Side-chain requirements of a minibinder against a formylmethanofuran dehydrogenase subunit E domain-containing protein

A site built from loops and short stretches of helix poses a mixed chemical problem. Nonpolar side chains lie beside charged groups and exposed backbone, so a binder must cover the former while compensating the latter for any water it displaces. The site considered here belongs to a formylmethanofuran dehydrogenase subunit E domain-containing protein from Gammaproteobacteria.

Target sequence: MNLATENANISIADNGELVSINCSDALTYHTGNAWFGVAIAFRALEVAANAFKNANQTWDRNQLTIVSAHPGPGVKDTIEYITHCISNQRFQLTEECKSSNACNSNMRFAWWISNDTHTAFINLRHNFIPTLFNELLDRLGTIDEKNSDQQDFKKLKQDLANNILQQPLPENFRCDLYRGSIKPEQLLTENLD

Starting minibinder, 63 residues: MPRWNLSFLSSSRREEEAFRLLEEARAEGRAEEFVQSVRRWILIYDSDIEEVLEKLERRARRR

The predicted pose of the binder on its target:
Amino acid sequence: MNLATENANISIADNGELVSINCSDALTYHTGNAWFGVAIAFRALEVAANAFKNANQTWDRNQLTIVSAHPGPGVKDTIEYITHCISNQRFQLTEECKSSNACNSNMRFAWWISNDTHTAFINLRHNFIPTLFNELLDRLGTIDEKNSDQQDFKKLKQDLANNILQQPLPENFRCDLYRGSIKPEQLLTENLD
Amino acid sequence: MPRWNLSFLSSSRREEEAFRLLEEARAEGRAEEFVQSVRRWILIYDSDIEEVLEKLERRARRR
């Protein structure tokens, strides 16, 4: 897969010792085909890293807890590779955003990342996802699926993965940094009809 | 709207839970619908659980 990863970098402490990671490292770690999920998750964690550092808050593997709304294996592997949260039992997949397997899955691209004192809530902005993405989601795996839909969806994911890797982070992600650890009851409502 | 929470497909117990839900869906005459929802999940998230899907497909075609 030909992804433009050269400018997607994260620095993170591991008990005070800095580790530098490029998105290509996360792609190599993920042995499957979920590269779209890897790219999105990497950039979301980059947003989190920036938010904690800009607020002079600790960005260290030894304090992190992550709740993910996105259930895909690329996102999971990327979170593990960068933060070790899964292997350290500091990771939870939330059902709060699963009220729809629906095509408007903007809440599926959402993460809560806490250190001991603060949480960064990060989600993908709605306008990053084109109407065609949602139309394909509506048809994939149904009686209405068209012959080209699977290939069109793969091609669209490739284009969007390169966009998320190349475009400025604030254009594509919302980030809300607030005091307090992750609180499950606060994970609701963006998918409400 | 959606009838199944498929987030368990990301867990180590995914096969056990998938079979349990298939039997619940079968009791309601919805086995094929459940199998197609798992197929959709794989396409959406590029999940590497195709062997679970194959087992579900075989079990759903029982007469």
């Amino acid at each position: 897969m030909n992804l433009a990863t050269e400018n997607a970098n994260i620095s993170i402490a591991d008990n005070g010792e800095l580790v530098s990671i490029n998105c290509s490292d996360a792609l190599t770690y993920h042995t499957g085909n979920a590269w779209f999920g890897v790219a999105i998750a990497f950039r979301a964690l980059e947003v989190a890293a920036n938010a904690f550092k800009n607020a002079n808050q600790t960005w260290d593997r030894n304090q992190l807890t992550i709740v993910s709304a996105h259930p895909g294996p690329g996102v999971k592997d990327t979170i593990e590779y960068i933060t070790h949260c899964i292997s350290n039992q500091r990771f939870q997949l939330t059902e709060e955003c699963k009220s729809s397997n629906a095509c408007n899955s903007n809440m599926r691209f959402a993460w809560w990342i806490s250190n001991d004192t603060h949480t960064a809530f990060i989600n993908l902005r709605h306008n990053f996802i084109p109407t065609l993405f949602n139309e394909l989601l509506d048809r994939l795996g149904t009686i209405d699926e068209k012959n080209s839909d699977q290939q069109d969806f793969k091609k669209l994911k490739q284009d969007l993965a390169n966009n998320i890797l190349q475009q400025p982070l604030p254009e594509n992600f919302r980030c809300d940094l607030y005091r307090g650890s992750i609180k499950p009851e606060q994970l609701l409502t963006e998918n409400l009809d | 709207m959606p009838r199944w929470n498929l987030s368990f497909l990301s867990s180590s117990r995914r096969e056990e839970e998938a079979f349990r839900l298939l039997e619940e869906a079968r009791a309601e005459g919805r086995a094929e619908e459940f199998v197609q929802s798992v197929r959709r999940w794989i396409l959406i998230y590029d999940s590497d659980i195709e062997e679970v899907l194959e087992k579900l497909e075989r079990r759903a075609r029982r007469r």

All structures and effects described below are predicted by modelling, and none has been examined in the laboratory. Each mutant is made from, and compared with, the best binder so far, termed the reference.

1. W41Y+D46Q weakens the modelled interaction. On the binder's second helix, Trp41 rests against target Pro71, whereas Tyr41 meets Pro73. In the following loop, Gln46 replaces the salt bridge from Asp46 to target Lys157 with a hydrogen bond, and the backbone of binder Leu43 loses its bond to that lysine. Loss of charge pairing is a plausible cost, although the mutations are not separated. The starting design remains the reference.

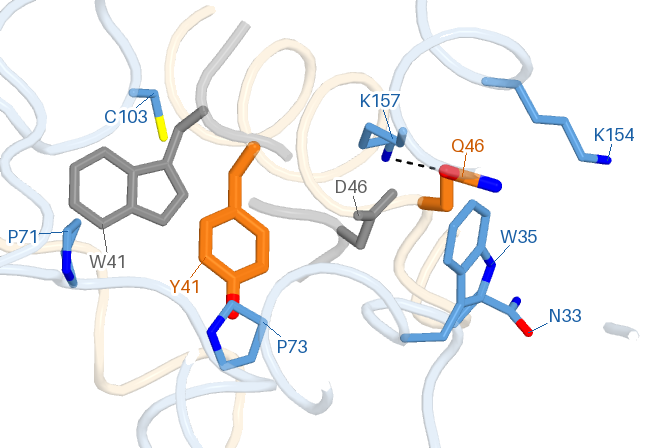
W41Y+D46Q, with old side chains in gray, new ones in orange, and target residues, including Pro71, Pro73 and Lys157, in blue. Dashes in these pictures mark polar contacts in a single prediction; the discussion ignores those that don't recur across predictions.

2. With S37Q+W41Y, the modelled interaction gets stronger. The binder shifts, and its Tyr41 keeps the contact with target Pro71 while adding a hydrogen bond to that residue's backbone, a dual role that suits a phenol. Binder Ser10 gives up its own bond there, and Ser7 reaches target Leu93. Position 37, also on the second helix, has no lasting target contact before or after, but may contribute indirectly. Both mutations enter the reference.

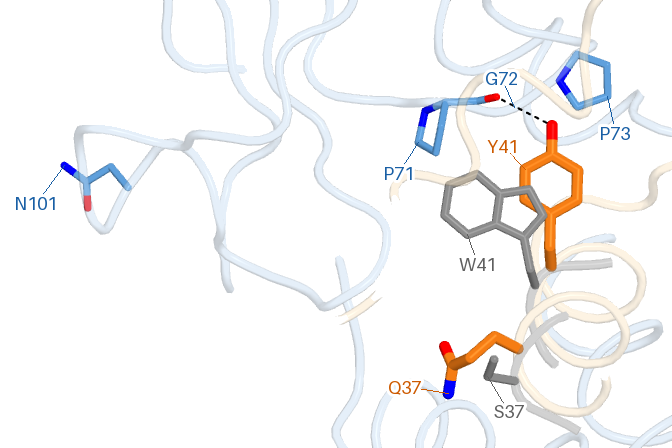
S37Q+W41Y, shown with target Pro71, Gly72, Pro73 and Asn101.

3. L43S+Y45L is expected to reduce affinity sharply. On the reference's second helix, Leu43 lies against target Leu140 and Gln150, and Tyr45 covers target His70, Pro71, Gly72 and Met107. The mutant cannot be placed reliably, so its contacts are unknown. Serine offers little nonpolar surface and leucine lacks a flat ring, and either loss could be responsible.

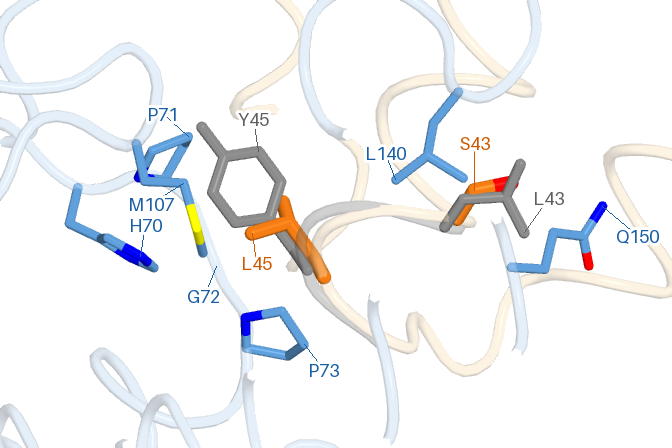
L43S+Y45L superimposed on the reference pose, with target His70, Pro71, Met107, Leu140 and Gln150.

4. Q36M+D46T gives a weaker modelled interaction. Gln36, on the binder's second helix, hydrogen-bonds to the backbone of target Gly141, which methionine, lacking a side-chain donor, only grazes. Binder Thr46 meets target Asn33 and Trp35 and holds Lys157 by a hydrogen bond in place of the salt bridge. Binder Tyr41 also leaves target Pro71 for Cys103. Both mutations diminish a polar contact, so neither can be singled out.

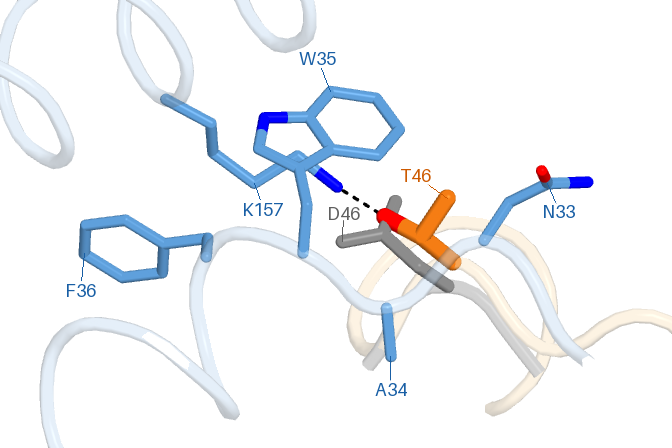
D46T among target Asn33, Ala34, Trp35 and Lys157.

5. The modelled interaction becomes much weaker with E16R+Y45A, and no dependable binding geometry emerges. Glu16, on the binder's first helix, has no persistent target contact, whereas truncating Tyr45 removes the ring that spans target His70 to Gly72 and Met107. The missing ring is the likelier cause, though the charge reversal may also matter.

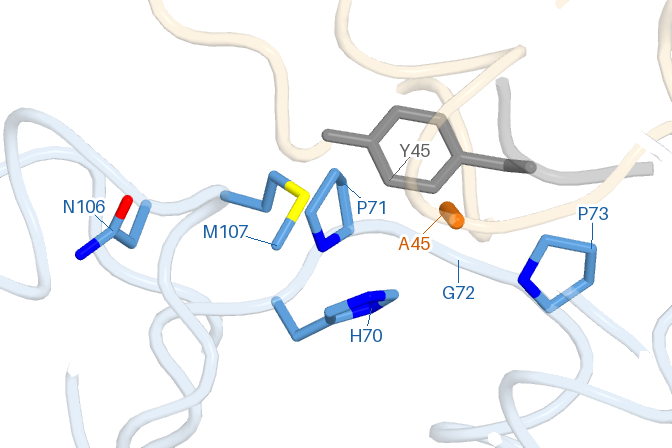
Y45A beside target His70, Pro71, Gly72 and Met107.

6. R40F+I44W is expected to reduce affinity greatly, and the binder's position becomes uncertain. On the reference's second helix, Arg40 hydrogen-bonds to the backbone of target Leu137 and Leu140, while Ile44 fits against target Met107 and Leu137. A phenylalanine side chain cannot donate those bonds, and tryptophan may be too bulky for the space that isoleucine occupies.

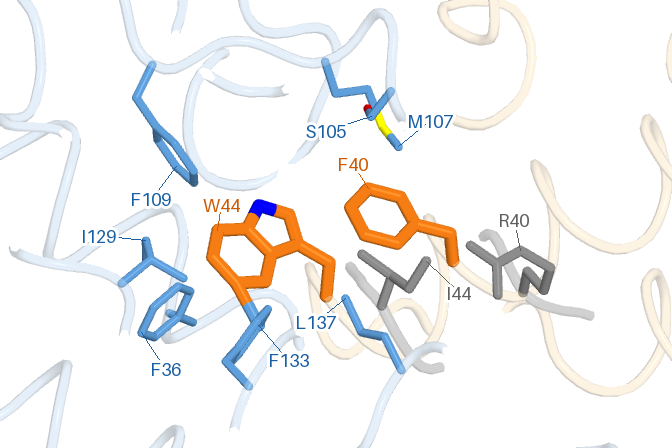
R40F+I44W with target Met107, Phe109, Phe133 and Leu137.

7. For L43A+Y45G, the modelled interaction is far weaker, with no trustworthy placement. Alanine shortens the side chain that reaches target Leu140 and Gln150, and glycine removes the one that covers the target's Pro71 loop. Besides shedding contact surface, the binder may lose order at the end of its second helix, since glycine favors flexibility.

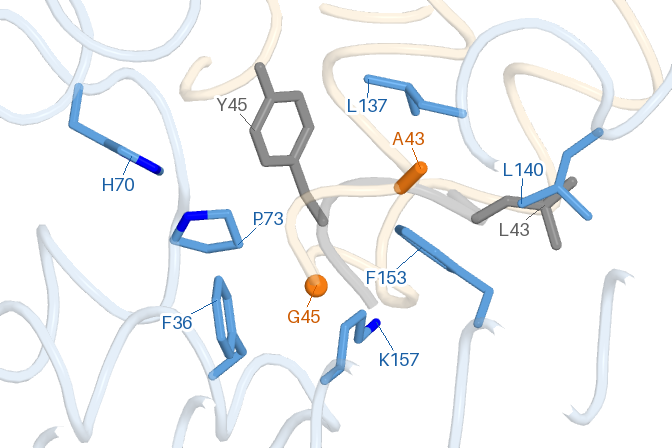
L43A+Y45G with target His70, Pro73, Leu140 and Lys157.

8. N5L+Y45A markedly weakens the modelled interaction. In the binder's N-terminal loop, Asn5 touches target Glu95, whereas Leu5 meets Pro71 in a shifted pose. Binder Ala45 only brushes target Ala34, Gly72 and Pro73, and binder Arg40 loses its hydrogen bonds to target Leu137 and Leu140. New contacts from binder Met1 do not compensate. Y45A has now fared poorly with different partners, which implicates the lost ring without isolating it.

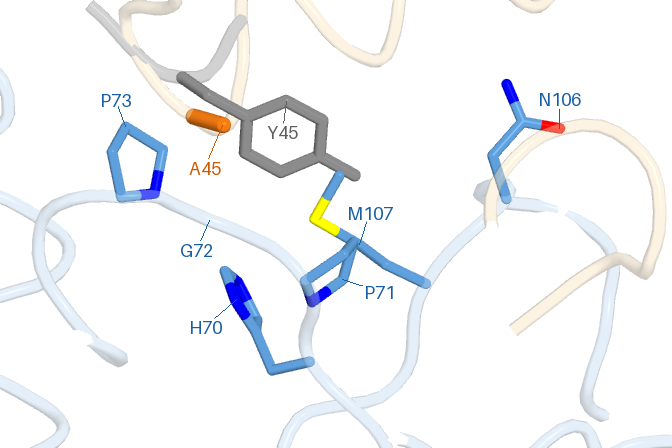
Y45A and the target segment from His70 to Pro73, with Asn106 and Met107.

9. R40L+L43F is expected to reduce affinity. Binder Phe43 retains the leucine's contacts and extends to target Phe153 and Lys154. Binder Leu40 leans on target Leu140 but cannot reproduce the arginine's hydrogen bonds to the backbone there and at Leu137. The added nonpolar contact may fail to repay those bonds, although the effect of phenylalanine alone is unknown.

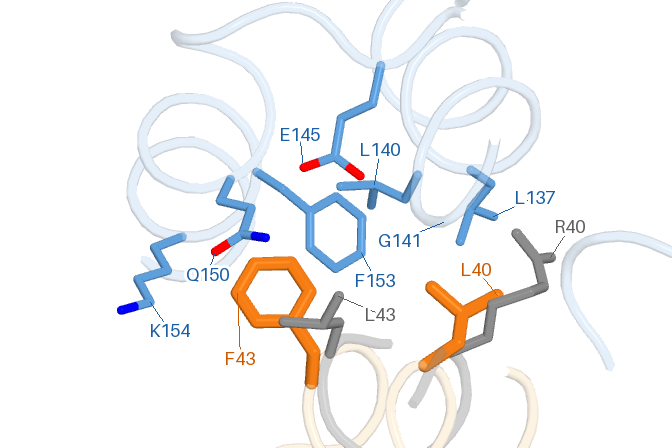
R40L+L43F near target Leu137, Leu140, Gln150, Phe153 and Lys154.

10. Q36I+L43E leaves the modelled interaction much weaker and the bound arrangement unresolved. Isoleucine cannot supply the side-chain hydrogen bond from binder Gln36 to target Gly141. Glutamate at position 43 would bring a charge against target Leu140, where shedding its water is probably costly. Either change could account for the result.

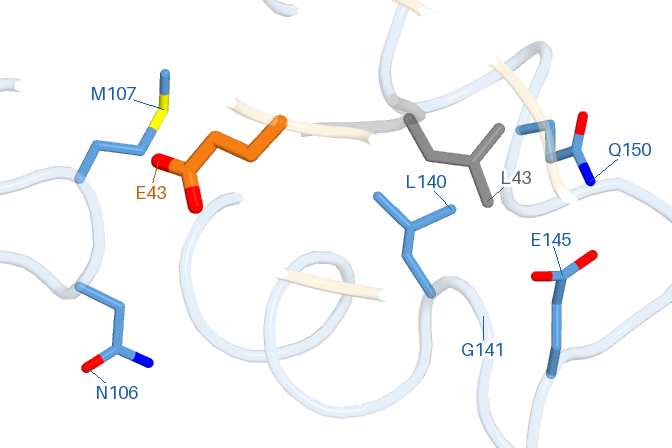
L43E overlaid on the reference pose, with target Leu140, Gly141, Glu145 and Gln150.

11. D46Q alone is expected to reduce affinity substantially. Binder Asp46 touches target Ala34 and pairs with Lys157, whereas Gln46 lies against target Trp35 and, unlike in mutant 1, makes no bond to the lysine. This single mutation isolates position 46 and suggests that a longer, neutral amide is a poor substitute for the short carboxylate.

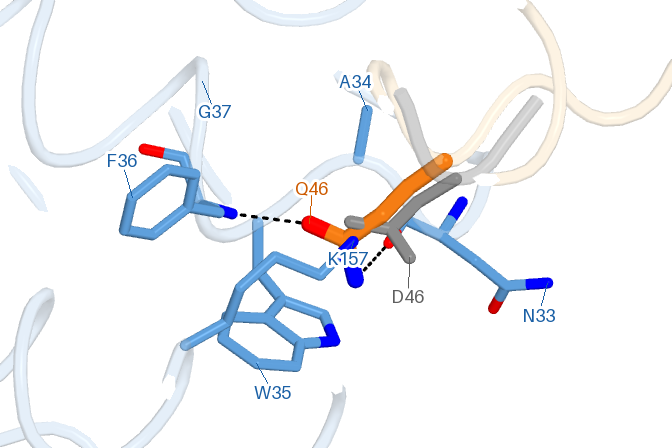
D46Q with target Asn33 to Gly37 and Lys157.

12. With D46A, the modelled interaction gets weaker. Binder Ala46 touches target Asn33, but the salt bridge to Lys157 disappears, as does that lysine's bond to the backbone of binder Leu43. Lost charge pairing again fits the outcome. The penalty is milder than for glutamine, perhaps because a small side chain is easier to accommodate.

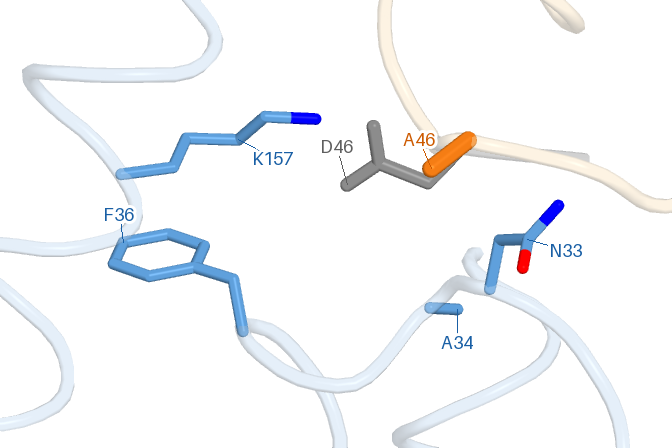
D46A beside target Asn33, Ala34, Phe36 and Lys157.

13. S7A+S47A is expected to enhance affinity. Both binder positions lie in loops and keep their partners: residue 7 rests on target Leu93, and residue 47 only skims target Pro73. Alanine may suit these nonpolar neighbors better than serine, but the unchanged contacts do not explain the gain or assign it to either mutation. Both are carried into the reference.

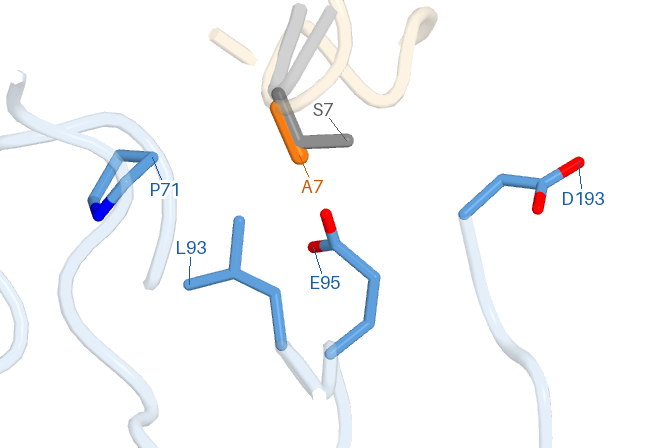
S7A with target Pro71, Leu93, Glu95 and Asp193.

14. I44S+Y45L makes the modelled interaction far weaker, and the mutant has no well-defined position on the target. Serine withdraws the hydrocarbon that binder Ile44 presents to target Met107 and Leu137, while leucine replaces the ring lying along the target's Pro71 loop. As in mutant 3, an accompanying serine mutation prevents a separate judgment of Y45L.

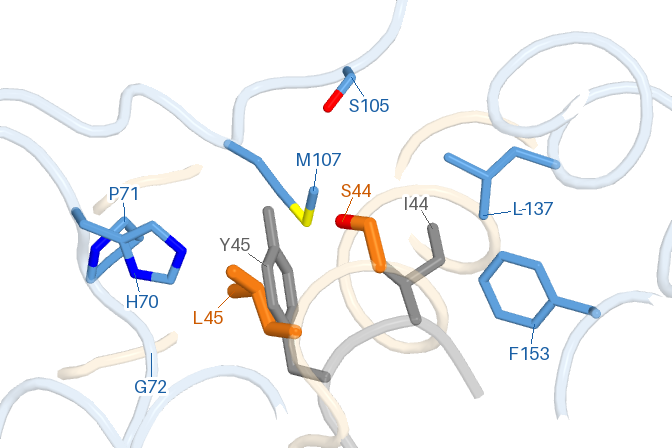
I44S+Y45L with target His70, Pro71, Gly72, Met107 and Leu137.

15. N5P strengthens the modelled interaction. Binder residue 5 leaves target Glu95 for Pro71 and Leu93, nonpolar partners well matched to a proline ring. As the pose shifts, binder Trp4 gains contact with target Phe91 and Leu192, binder Ala7 moves from target Leu93 to Pro73, and binder Ser10 loses its hydrogen bonds to target Lys76. Proline may also restrain the loop in a favorable shape. The mutation joins the reference.

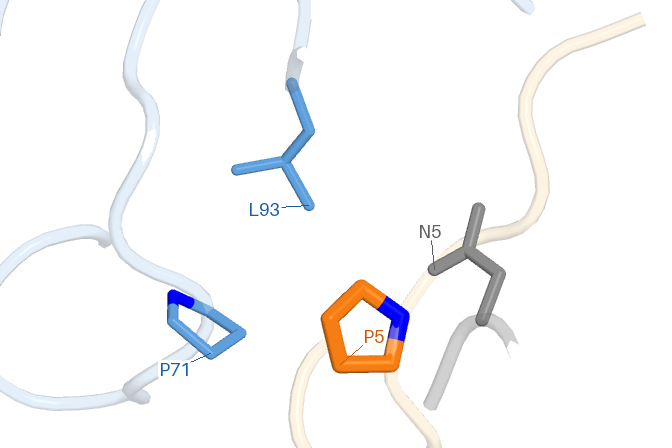
N5P with target Pro71 and Leu93, the earlier binder superimposed on the new pose.

16. D46I is expected to reduce affinity severely, and no reliable complex is obtained. In the reference, Asp46 sits against target Asn33 and Ala34 and forms the salt bridge with Lys157. Isoleucine removes the charge and would put a branched hydrocarbon beside the lysine, which probably compounds the loss. The reference is retained.

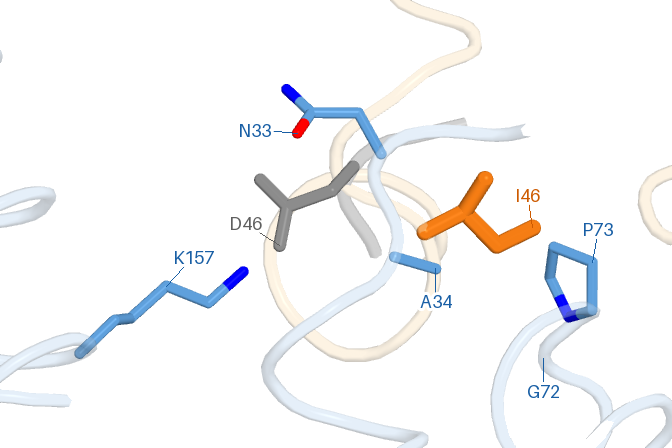
D46I among target Asn33, Ala34, Gly72, Pro73 and Lys157.

The best design overall is mutant 15, which carries N5P+S7A+S37Q+W41Y+S47A. Its interface is predicted with confidence, and its modelled interaction is much stronger than that of the starting design.

Final sequence: MPRWPLAFLSSSRREEEAFRLLEEARAEGRAEEFVQQVRRYILIYDADIEEVLEKLERRARRR

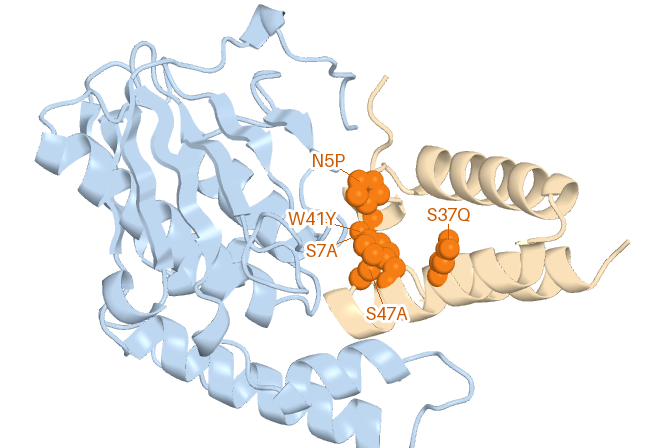
The whole final complex, with the target in pale blue, the binder in pale orange and side chains that differ from the start as orange spheres.

The predictions favor an interface carried by the end of the binder's second helix and the adjoining loop. The clearest requirement is Asp46, a short acidic side chain facing target Lys157, for which glutamine, alanine and isoleucine are each poorer substitutes. Beside it, the favored pattern is aromatic Tyr45 along target His70 to Gly72, aliphatic Ile44 against target Met107 and Leu137, and nonpolar Leu43 against target Leu140 and Gln150. Hydrogen-bond donors on the binder address the target's backbone: Arg40 at Leu137 and Leu140, Gln36 at Gly141, and Tyr41 at Pro71. These helix preferences rest on paired mutations and are individually less certain.

In the binder's N-terminal loop, the predictions favor Pro5, which joins Trp4, Ala7 and Phe8 in covering the nonpolar surface formed by target Pro71, Pro73, Phe91, Leu93 and Leu192. They argue against neutralizing binder position 46, removing the ring at 45, placing small or charged residues at 43, departing greatly from isoleucine's size at 44, or exchanging the donors at 36 and 40 for hydrophobic side chains.